The target is the MaoC-like dehydratase from Rhodopseudomonas.

Target sequence: MTLLTFEDFPPGHFGHFGPRRVTREEITAFAAEFDPQPMHLDERAAASSMLKGLSGSGWHLCSIMMRMMYDGYIKNTASLGSPGVNEMRWMAPFRPGDDLTIDVEVVEARVSNSRPDTGIVTFKCYVRNGRGQMLCEMVSPIIIRRREAVANESN

Starting binder sequence: LDEETIDELLGIVSDEIMRIRRKKAAAAASGDAASAEEQEEDDAELERLQELYKELYAELRQLQEQ

The predicted pose of the binder on its target:
């Protein structure tokens, strides 16, 4: 498996990953530990909520998205991590039985002025359900080593 | 085309984009030179696929706003 470096991320669509089926059990388990709002735990409370049915926590969706990014490309990328998230938007609830997919776009790629052996790749990641409905989008930079830096360390 | 069909087409186009990107990455990492003609063909095909992806994605977003 070829390790991806900064040069491998020119702007444009990068990849599509999934599907990842979501279960009721994981929705309620995550919510019980991290976001125990009734609309994420209880069918009756959820039915009368603004979301009109049991739905997962938005933070659970972010963790699923992160795992899908990892499995899709980050595990094979010379990543040094991310300084943060520029933007996160939740657009629609996800529910038990959804088949989640992500699409990953490279918005910008530039060599770091302060660390010229690295580049900064800004990704936009979109989460959709199995009918193509947009559930979430995130914009976040990842610091990625340049090919020469990776090659020089292998000496 | 309906939302489900466009979503499926986006996946197919994405898979081909990824195949070409991985081919180019492997060639660069190994030092094996693809011919100049092969590189130009891959770049041209990647550009066409990126434009197709943009068009399909825009159509999906328009349907979801209706």
């Amino acid at each position: 498996m070829t390790l991806l470096t900064f040069e491998d991320f020119p702007p444009g669509h990068f990849g599509h990953f999934g599907p990842r089926r979501v279960t009721r059990e994981e929705i309620t388990a995550f919510a019980a530990e991290f976001d125990p709002q009734p609309m994420h735990l209880d069918e009756r409370a959820a039915a009368s909520s603004m979301l009109k049915g049991l739905s997962g926590s938005g933070w659970h969706l972010c963790s699923i998205m992160m795992r899908m990014m990892y499995d899709g490309y980050i595990k094979n990328t010379a990543s040094l991590g991310s300084p943060g998230v520029n933007e996160m938007r939740w657009m629609a609830p996800f529910r038990p039985g959804d088949d989640l997919t992500i699409d990953v776009e490279v918005v910008e790629a530039r060599v770091s002025n302060s660390r010229p052996d690295t580049g900064i790749v800004t990704f936009k990641c979109y989460v959709r359900n199995g009918r193509g409905q947009m559930l979430c989008e995130m914009v976040s930079p990842i610091i990625i080593r340049r090919r020469e830096a990776v090659a020089n360390e292998s000496n | 085309l309906d939302e489900e069909t466009i979503d499926e087409l986006l996946g197919i186009v994405s898979d081909e984009i990824m195949r070409i990107r991985r081919k180019k990455a492997a060639a660069a990492a190994s030092g094996d030179a693809a011919s100049a003609e092969e590189q130009e063909e891959d770049d041209a095909e990647l550009e066409r696929l990126q434009e197709l992806y943009k068009e399909l994605y825009a159509e999906l977003r328009q349907l979801q706003e209706q």

All structures and binding outcomes described here were predicted by a model, and none was measured.

The first mutant changed binder glutamate 3 to arginine, and it ranked higher than the starting design. Near the beginning of helix 1, the glutamate had only grazed target Arg131, whereas the arginine rested against target Gly132. Its longer reach may have suited this loop. The mutant became the current lead.

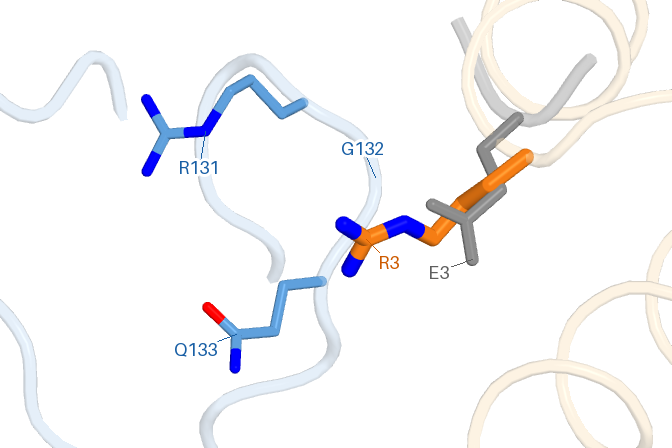
Glutamate 3 to arginine, with the old side chain in gray, the new one in orange, and target Arg131, Gly132 and Gln133 in blue. Here and below, any dashes link polar atoms that lie close in one sampled model; the description keeps to bonds found in a majority of the models.

Changing leucine 60 to phenylalanine in helix 2 was predicted to be very harmful. The leucine had lain against target Arg128, and with phenylalanine the binder could not be placed reliably. A rigid ring may have been too bulky there, though no dependable structure confirmed this. Leucine stayed.

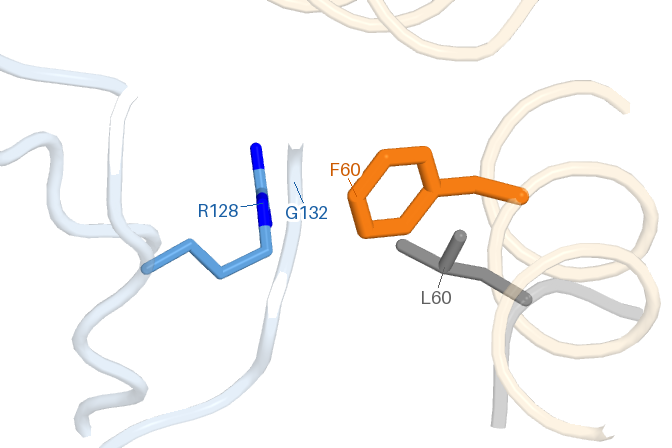
Leucine 60 to phenylalanine, beside target Arg128 and Gly132.

Glutamate 4 to leucine, leucine 10 to lysine and serine 14 to glutamate, all in helix 1, together ranked far below the current lead and were dropped. The binding arrangement became uncertain. Of the original residues, only Ser14 had made steady contact, sitting against target His16 and hydrogen bonding to its backbone. A longer, charged side chain plausibly disrupted that close fit, but the other mutations could have contributed.

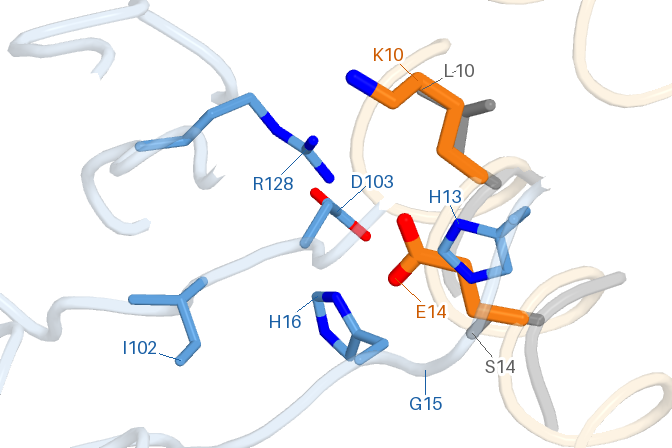
Serine 14 to glutamate and leucine 10 to lysine, overlaid on the earlier pose near target His13, Gly15, His16 and Asp103.

With isoleucine 17 to methionine, the modelled interface improved. The isoleucine in helix 1 had made no consistent contact, while methionine lightly touched target Phe14 and Gly15. An unbranched, flexible side chain may have fitted more easily beside this strand. Although binder Arg21 lost a hydrogen bond to the backbone of target Asp8, the mutant became the current lead.

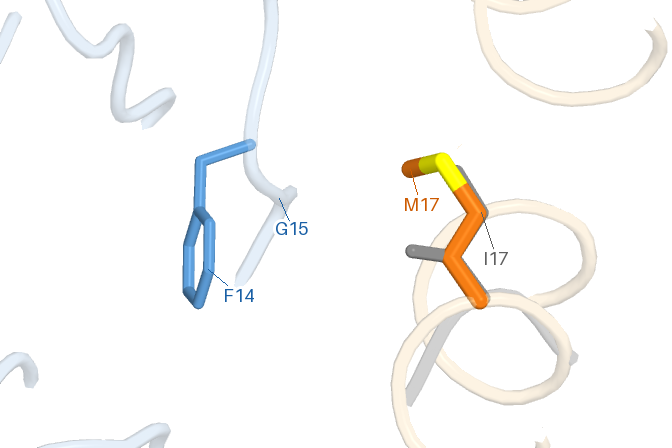
Isoleucine 17 to methionine near target Phe14 and Gly15, with the earlier binder overlaid on the new pose.

Alanine 28 to valine left the ranking about the same. Both side chains met target Arg147 from the far end of helix 1, so the extra bulk found no new partner. Elsewhere, binder Arg3 lost a hydrogen bond to the backbone of target Asn129. The current lead kept alanine.

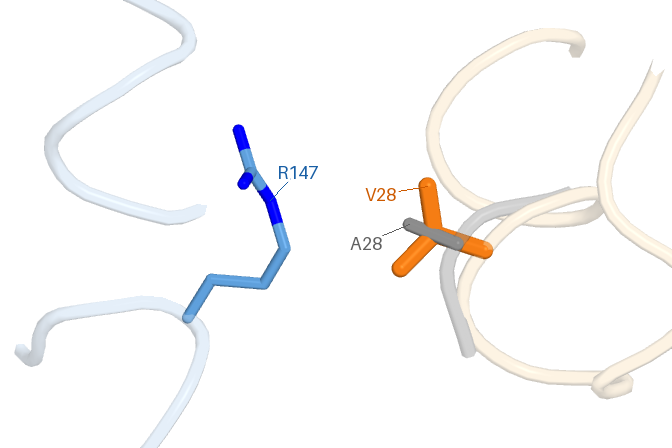
Alanine 28 to valine, next to target Arg147.

The pair of arginine 21 to leucine and lysine 54 to arginine was computed to be strongly unfavorable and was not kept. Binder Arg21 had leaned on target Phe14 and hydrogen bonded to its backbone. Leucine, whose side chain cannot make that bond, only brushed target Leu4 and Asp8. In helix 2, Arg54 gave up the lysine's contact with target His13. Either loss could have mattered, and a new hydrogen bond from binder Gln64 to the backbone of target Gly132 did not compensate.

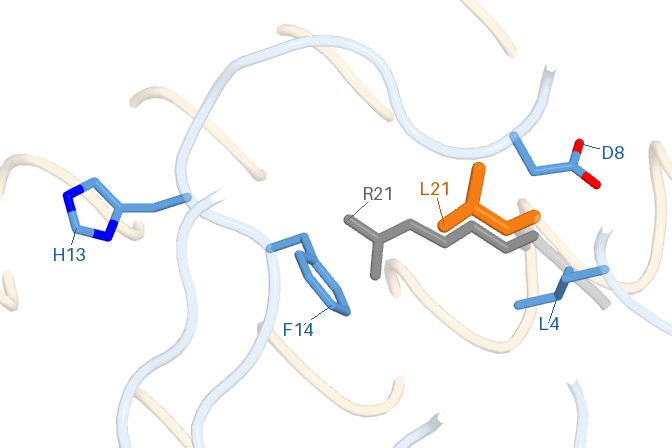
Arginine 21 to leucine, among target Leu4, Asp8, His13 and Phe14.

Mutating alanine 29 to glutamate was predicted to be harmless but no help. Where alanine had scarcely reached target Thr2, glutamate packed against it and formed a hydrogen bond. A polar contact at the end of the target chain may have offered little over contact with water. The mutation was not carried forward.

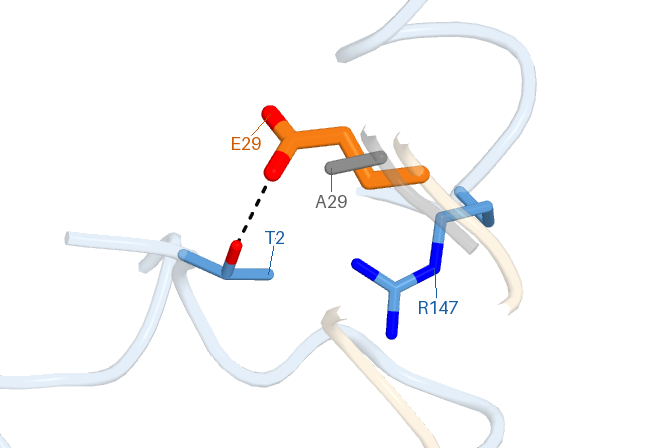
Alanine 29 to glutamate, with target Thr2 and Arg147.

The next mutant combined glycine 11 to leucine, arginine 22 to leucine and lysine 54 to glycine, and was expected to enhance affinity. Binder Leu11 covered target His16 and Phe17, where glycine had only skimmed the histidine. Binder Leu22 kept the arginine's contact with target Asn76 and added target Leu4, while binder Asp7 gained a hydrogen bond to target His16. Position 54 retained only a faint touch on target His13. Added nonpolar packing along helix 1 was a plausible cause, although no single mutation could be credited. All three entered the current lead.

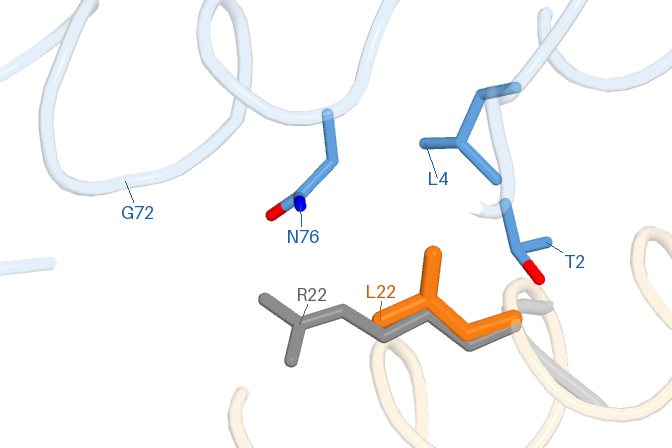
Arginine 22 to leucine, near target Thr2, Leu4, Gly72 and Asn76.

Isoleucine 6 to valine was computed to be neutral. Neither residue at this helix 1 position made steady contact with the target, which probably explained why a small trim mattered so little. Isoleucine was retained.

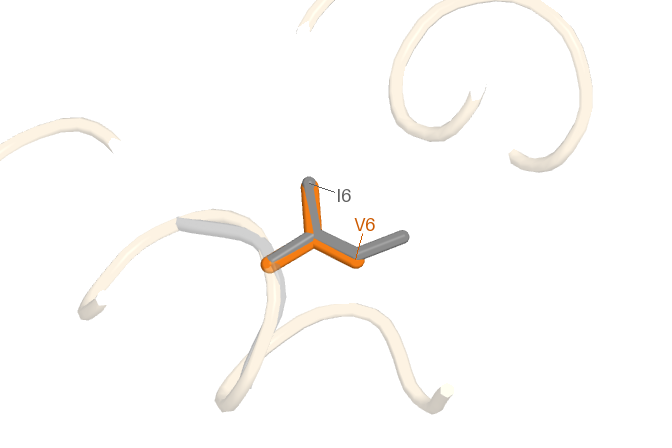
Isoleucine 6 to valine, with no target residue close enough to be drawn.

When aspartate 7 to asparagine was paired with methionine 17 to tyrosine, the modelled interface deteriorated. Asparagine preserved the hydrogen bond to target His16. Tyrosine pressed on target Phe14 more than methionine had, while binder Arg21 lost both its packing and its backbone hydrogen bond there. The arginine turned to target Asp8, gaining packing, a salt bridge and a backbone hydrogen bond. The ring may thus have displaced it from a more useful partner. Neither mutation was kept.

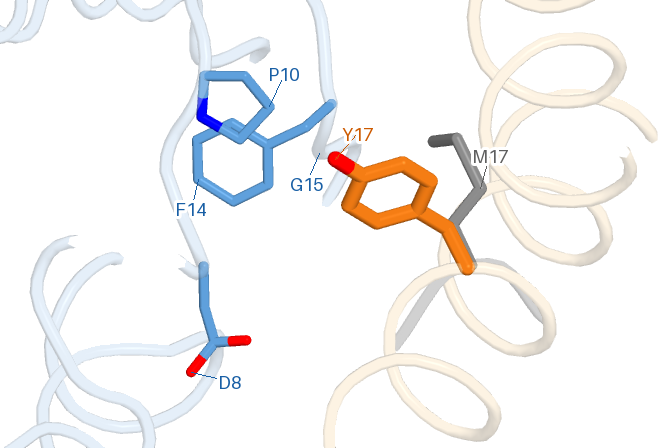
Methionine 17 to tyrosine, with target Asp8, Pro10, Phe14 and Gly15.

Leucine 60 to glutamate ranked level with the current lead, in which the leucine only lightly touched target Asp103 and Arg128. Glutamate put a negative charge near that aspartate, and binder Gln64 lost its hydrogen bond to target Arg128. These contacts did not explain why there was no penalty. Leucine remained in place.

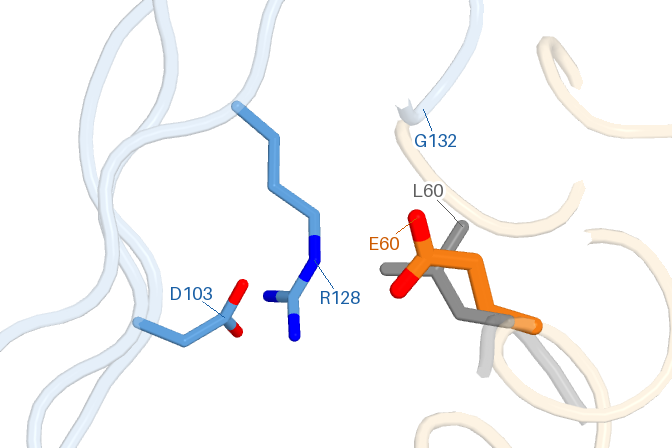
Leucine 60 to glutamate, near target Asp103, Arg128 and Gly132.

Tyrosine 53 to glycine was predicted to be harmless. This was surprising, since the helix 2 tyrosine had spanned target His13, Gly15 and His16 and hydrogen bonded to target Asp103 and the Gly15 backbone. Glycine kept only a trace of the His13 contact. Binder Tyr57 moved from target His13 to target Tyr126, and binder Gln64 came away from target Gly132. The rearrangement did not clearly account for the tolerance, and the current lead kept its tyrosine.

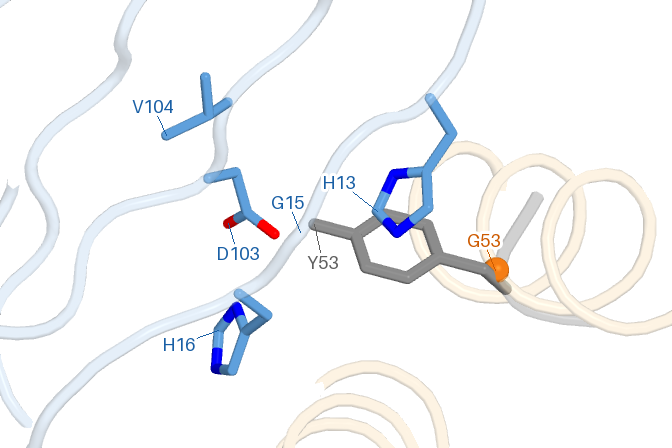
Tyrosine 53 to glycine, beside target His13, Gly15, His16 and Asp103.

A mutant carrying leucine 11 to phenylalanine, methionine 17 to aspartate and leucine 60 to lysine was expected to reduce affinity sharply. Phenylalanine extended the leucine's contacts to target Gly18 and Pro19. Aspartate only grazed target Phe14, and lysine formed a salt bridge with target Asp103 while approaching the positive target Arg128. Hydrogen bonds from binder Asp7 to target His16 and from binder Arg21 to the target Phe14 backbone disappeared. Those losses or the awkwardly placed charges could have been responsible, and the set was discarded.

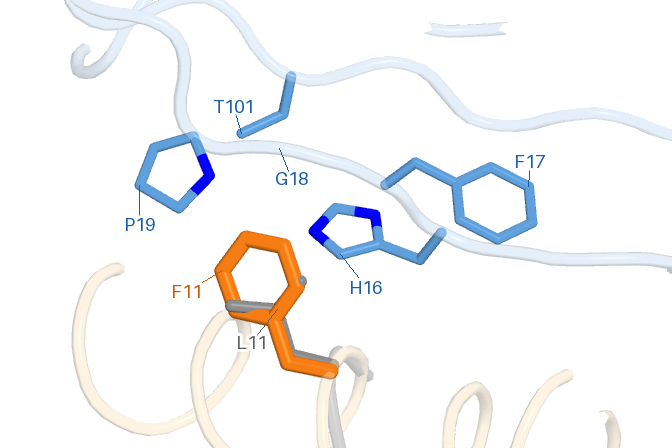
Leucine 11 to phenylalanine, against target His16, Phe17, Gly18 and Pro19.

After the change of arginine 3 to proline, the ranking hardly moved. Proline still met target Arg131 but lacked the arginine's hydrogen bond to that backbone and its contact with target Gly132. Binder Leu11 gained target Gly18, and binder Gln64 shifted from target Gly132 to Met134. Proline is often accommodated in the first turn of a helix, and the hydrogen bond appeared dispensable. The current lead was unchanged.

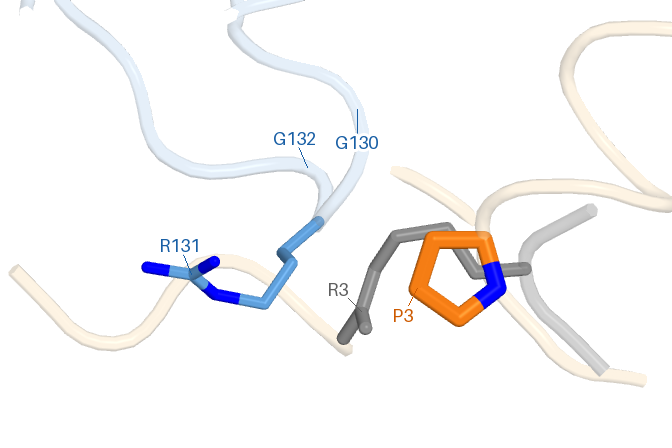
Arginine 3 to proline, by target Gly130, Arg131 and Gly132.

Aspartate 7 to glycine was expected to leave affinity about the same. The hydrogen bond to target His16 gave way to a slight touch, suggesting that this bond contributed little by itself. Aspartate stayed.

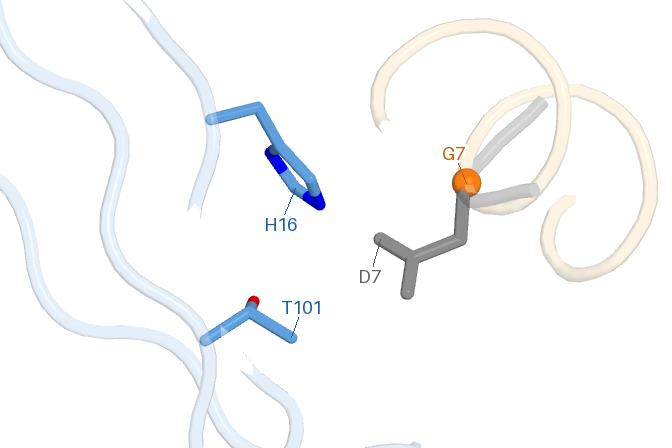
Aspartate 7 to glycine, near target His16 and Thr101.

With serine 14 to isoleucine and arginine 61 to lysine, the modelled interface deteriorated severely, and no reliable binding arrangement emerged. Binder Ser14 had nestled against target Gly15 and His16, hydrogen bonding to the latter's backbone, while binder Arg61 had sat near the like charge of target Arg128. Lysine preserved that charge, but isoleucine added branched bulk and removed the hydroxyl. Losing serine was therefore the likelier cause, though it was not tested alone. Both mutations were dropped.

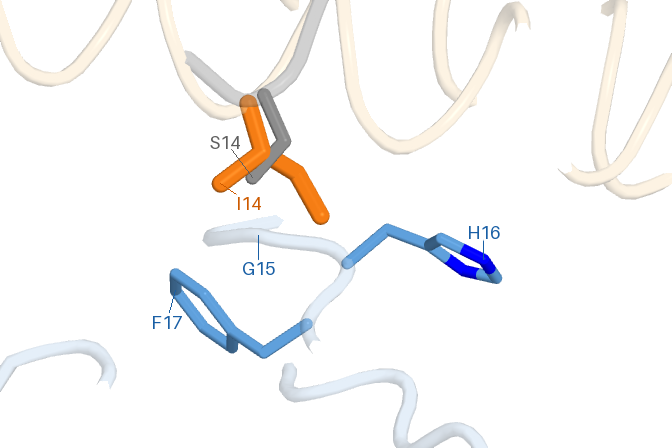
Serine 14 to isoleucine, overlaid on the earlier pose beside target Gly15, His16 and Phe17.

Together, aspartate 7 to glutamine, leucine 11 to phenylalanine and glutamine 39 to glutamate were computed to be neutral and were not adopted. Binder Gln7 traded the hydrogen bond for glancing contacts with target His16, Thr101, Asn129 and Gly130. Phenylalanine spread beyond target His16 and Phe17 to Gly18, Pro19 and Thr101, while binder position 39 had no steady contact in either form. The ring's tolerance here suggested that the earlier mutant containing it had suffered from its mutations at 17 or 60, or from the combination.

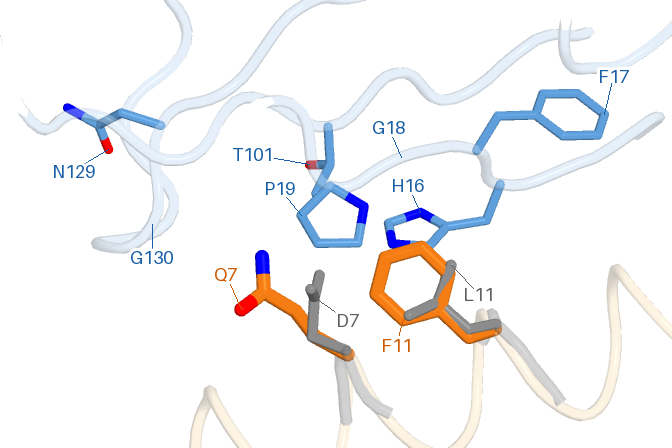
Leucine 11 to phenylalanine and aspartate 7 to glutamine, with target His16, Phe17, Pro19, Thr101 and Asn129.

Combining arginine 3 to aspartate, arginine 21 to methionine and tyrosine 53 to histidine gave a mutant that ranked far lower and was set aside. Its position on the target was too uncertain to read new contacts. The original side chains had hydrogen bonded to the backbones of target Arg131, Phe14 and Gly15, respectively. Because binder positions 3 and 53 had each tolerated a substitution, suspicion fell on the loss of Arg21, although aspartate and histidine could have carried their own costs.

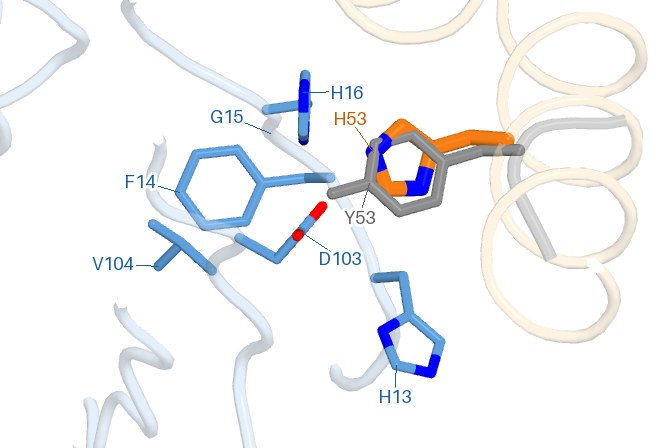
Tyrosine 53 to histidine, among target His13, Phe14, Gly15, His16 and Asp103.

Glutamine 50 to isoleucine and glutamine 64 to alanine, both in helix 2, were jointly predicted to be helpful. Isoleucine replaced a hydrogen bond to the target His13 backbone with a light touch, and alanine stayed against target Gly132 without the hydrogen bond to target Arg128. Binder Met18 gained packing with target Leu4, while binder Tyr57 left target His13. The binder may have settled more favorably, but the contacts gave no clear explanation. Both mutations were kept.

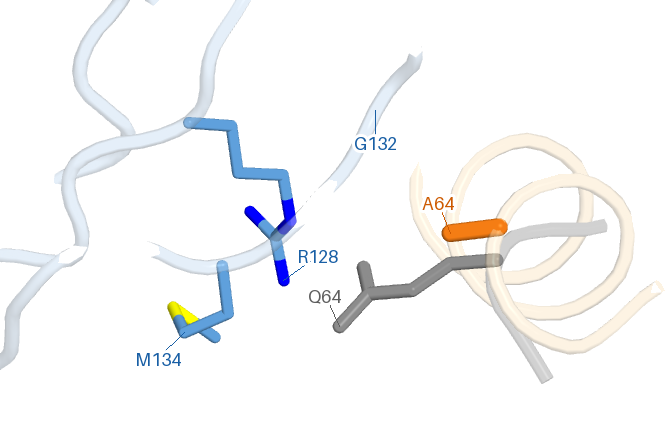
Glutamine 64 to alanine, near target Arg128, Gly132 and Met134.

That mutant was the best design overall, ranking far higher than the start with a confidently predicted interface. It carried Arg3, Leu11, Met17, Leu22, Ile50, Gly54 and Ala64 as its new residues.

Final binder sequence: LDRETIDELLLIVSDEMMRIRLKKAAAAASGDAASAEEQEEDDAELERLIELYGELYAELRQLAEQ

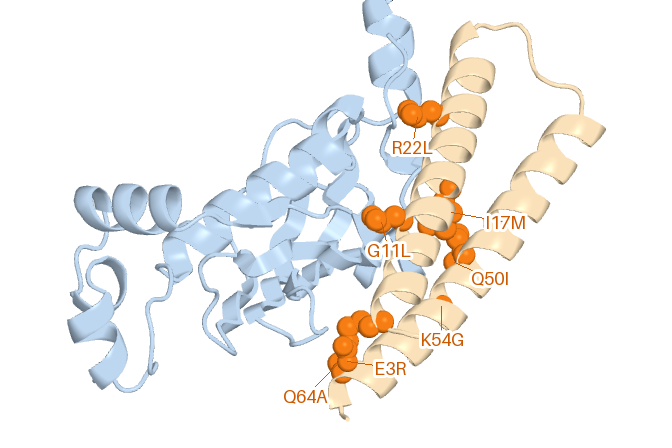
The final complex, with the target in pale blue, the binder in pale orange and side chains that differ from the start as orange spheres.

The predictions favored a binder that laid helix 1 along the target strand from His13 to Phe17 and hydrogen bonded to its backbone. Binder Ser14 offered a small hydroxyl to target His16, and binder Arg21 a long hydrogen bond donor to target Phe14. Every mutant that replaced either ranked far lower, although each also carried other mutations. Around them, the favored binder side chains were nonpolar: Leu11 over target His16 and Phe17, a flexible Met17, Met18 against target Leu4, Phe14 and Tyr73, and Leu22 against target Leu4 and Asn76. At binder position 3, arginine ranked above glutamate, and proline did about as well as arginine.

On helix 2, binder Tyr53 and Tyr57 lined the surface around target Asp103, though the former could be removed without predicted cost. Nonpolar Ile50 and small Ala64 were favored as a pair. The predictions argued against phenylalanine at binder position 60 and, less directly, against tyrosine or aspartate at 17, larger residues at 14 and nonpolar residues at 21. Extra contact at the margins, as at binder position 29, brought no predicted gain. The favored pattern kept the backbone hydrogen bonds made by Ser14 and Arg21 and surrounded them with nonpolar packing.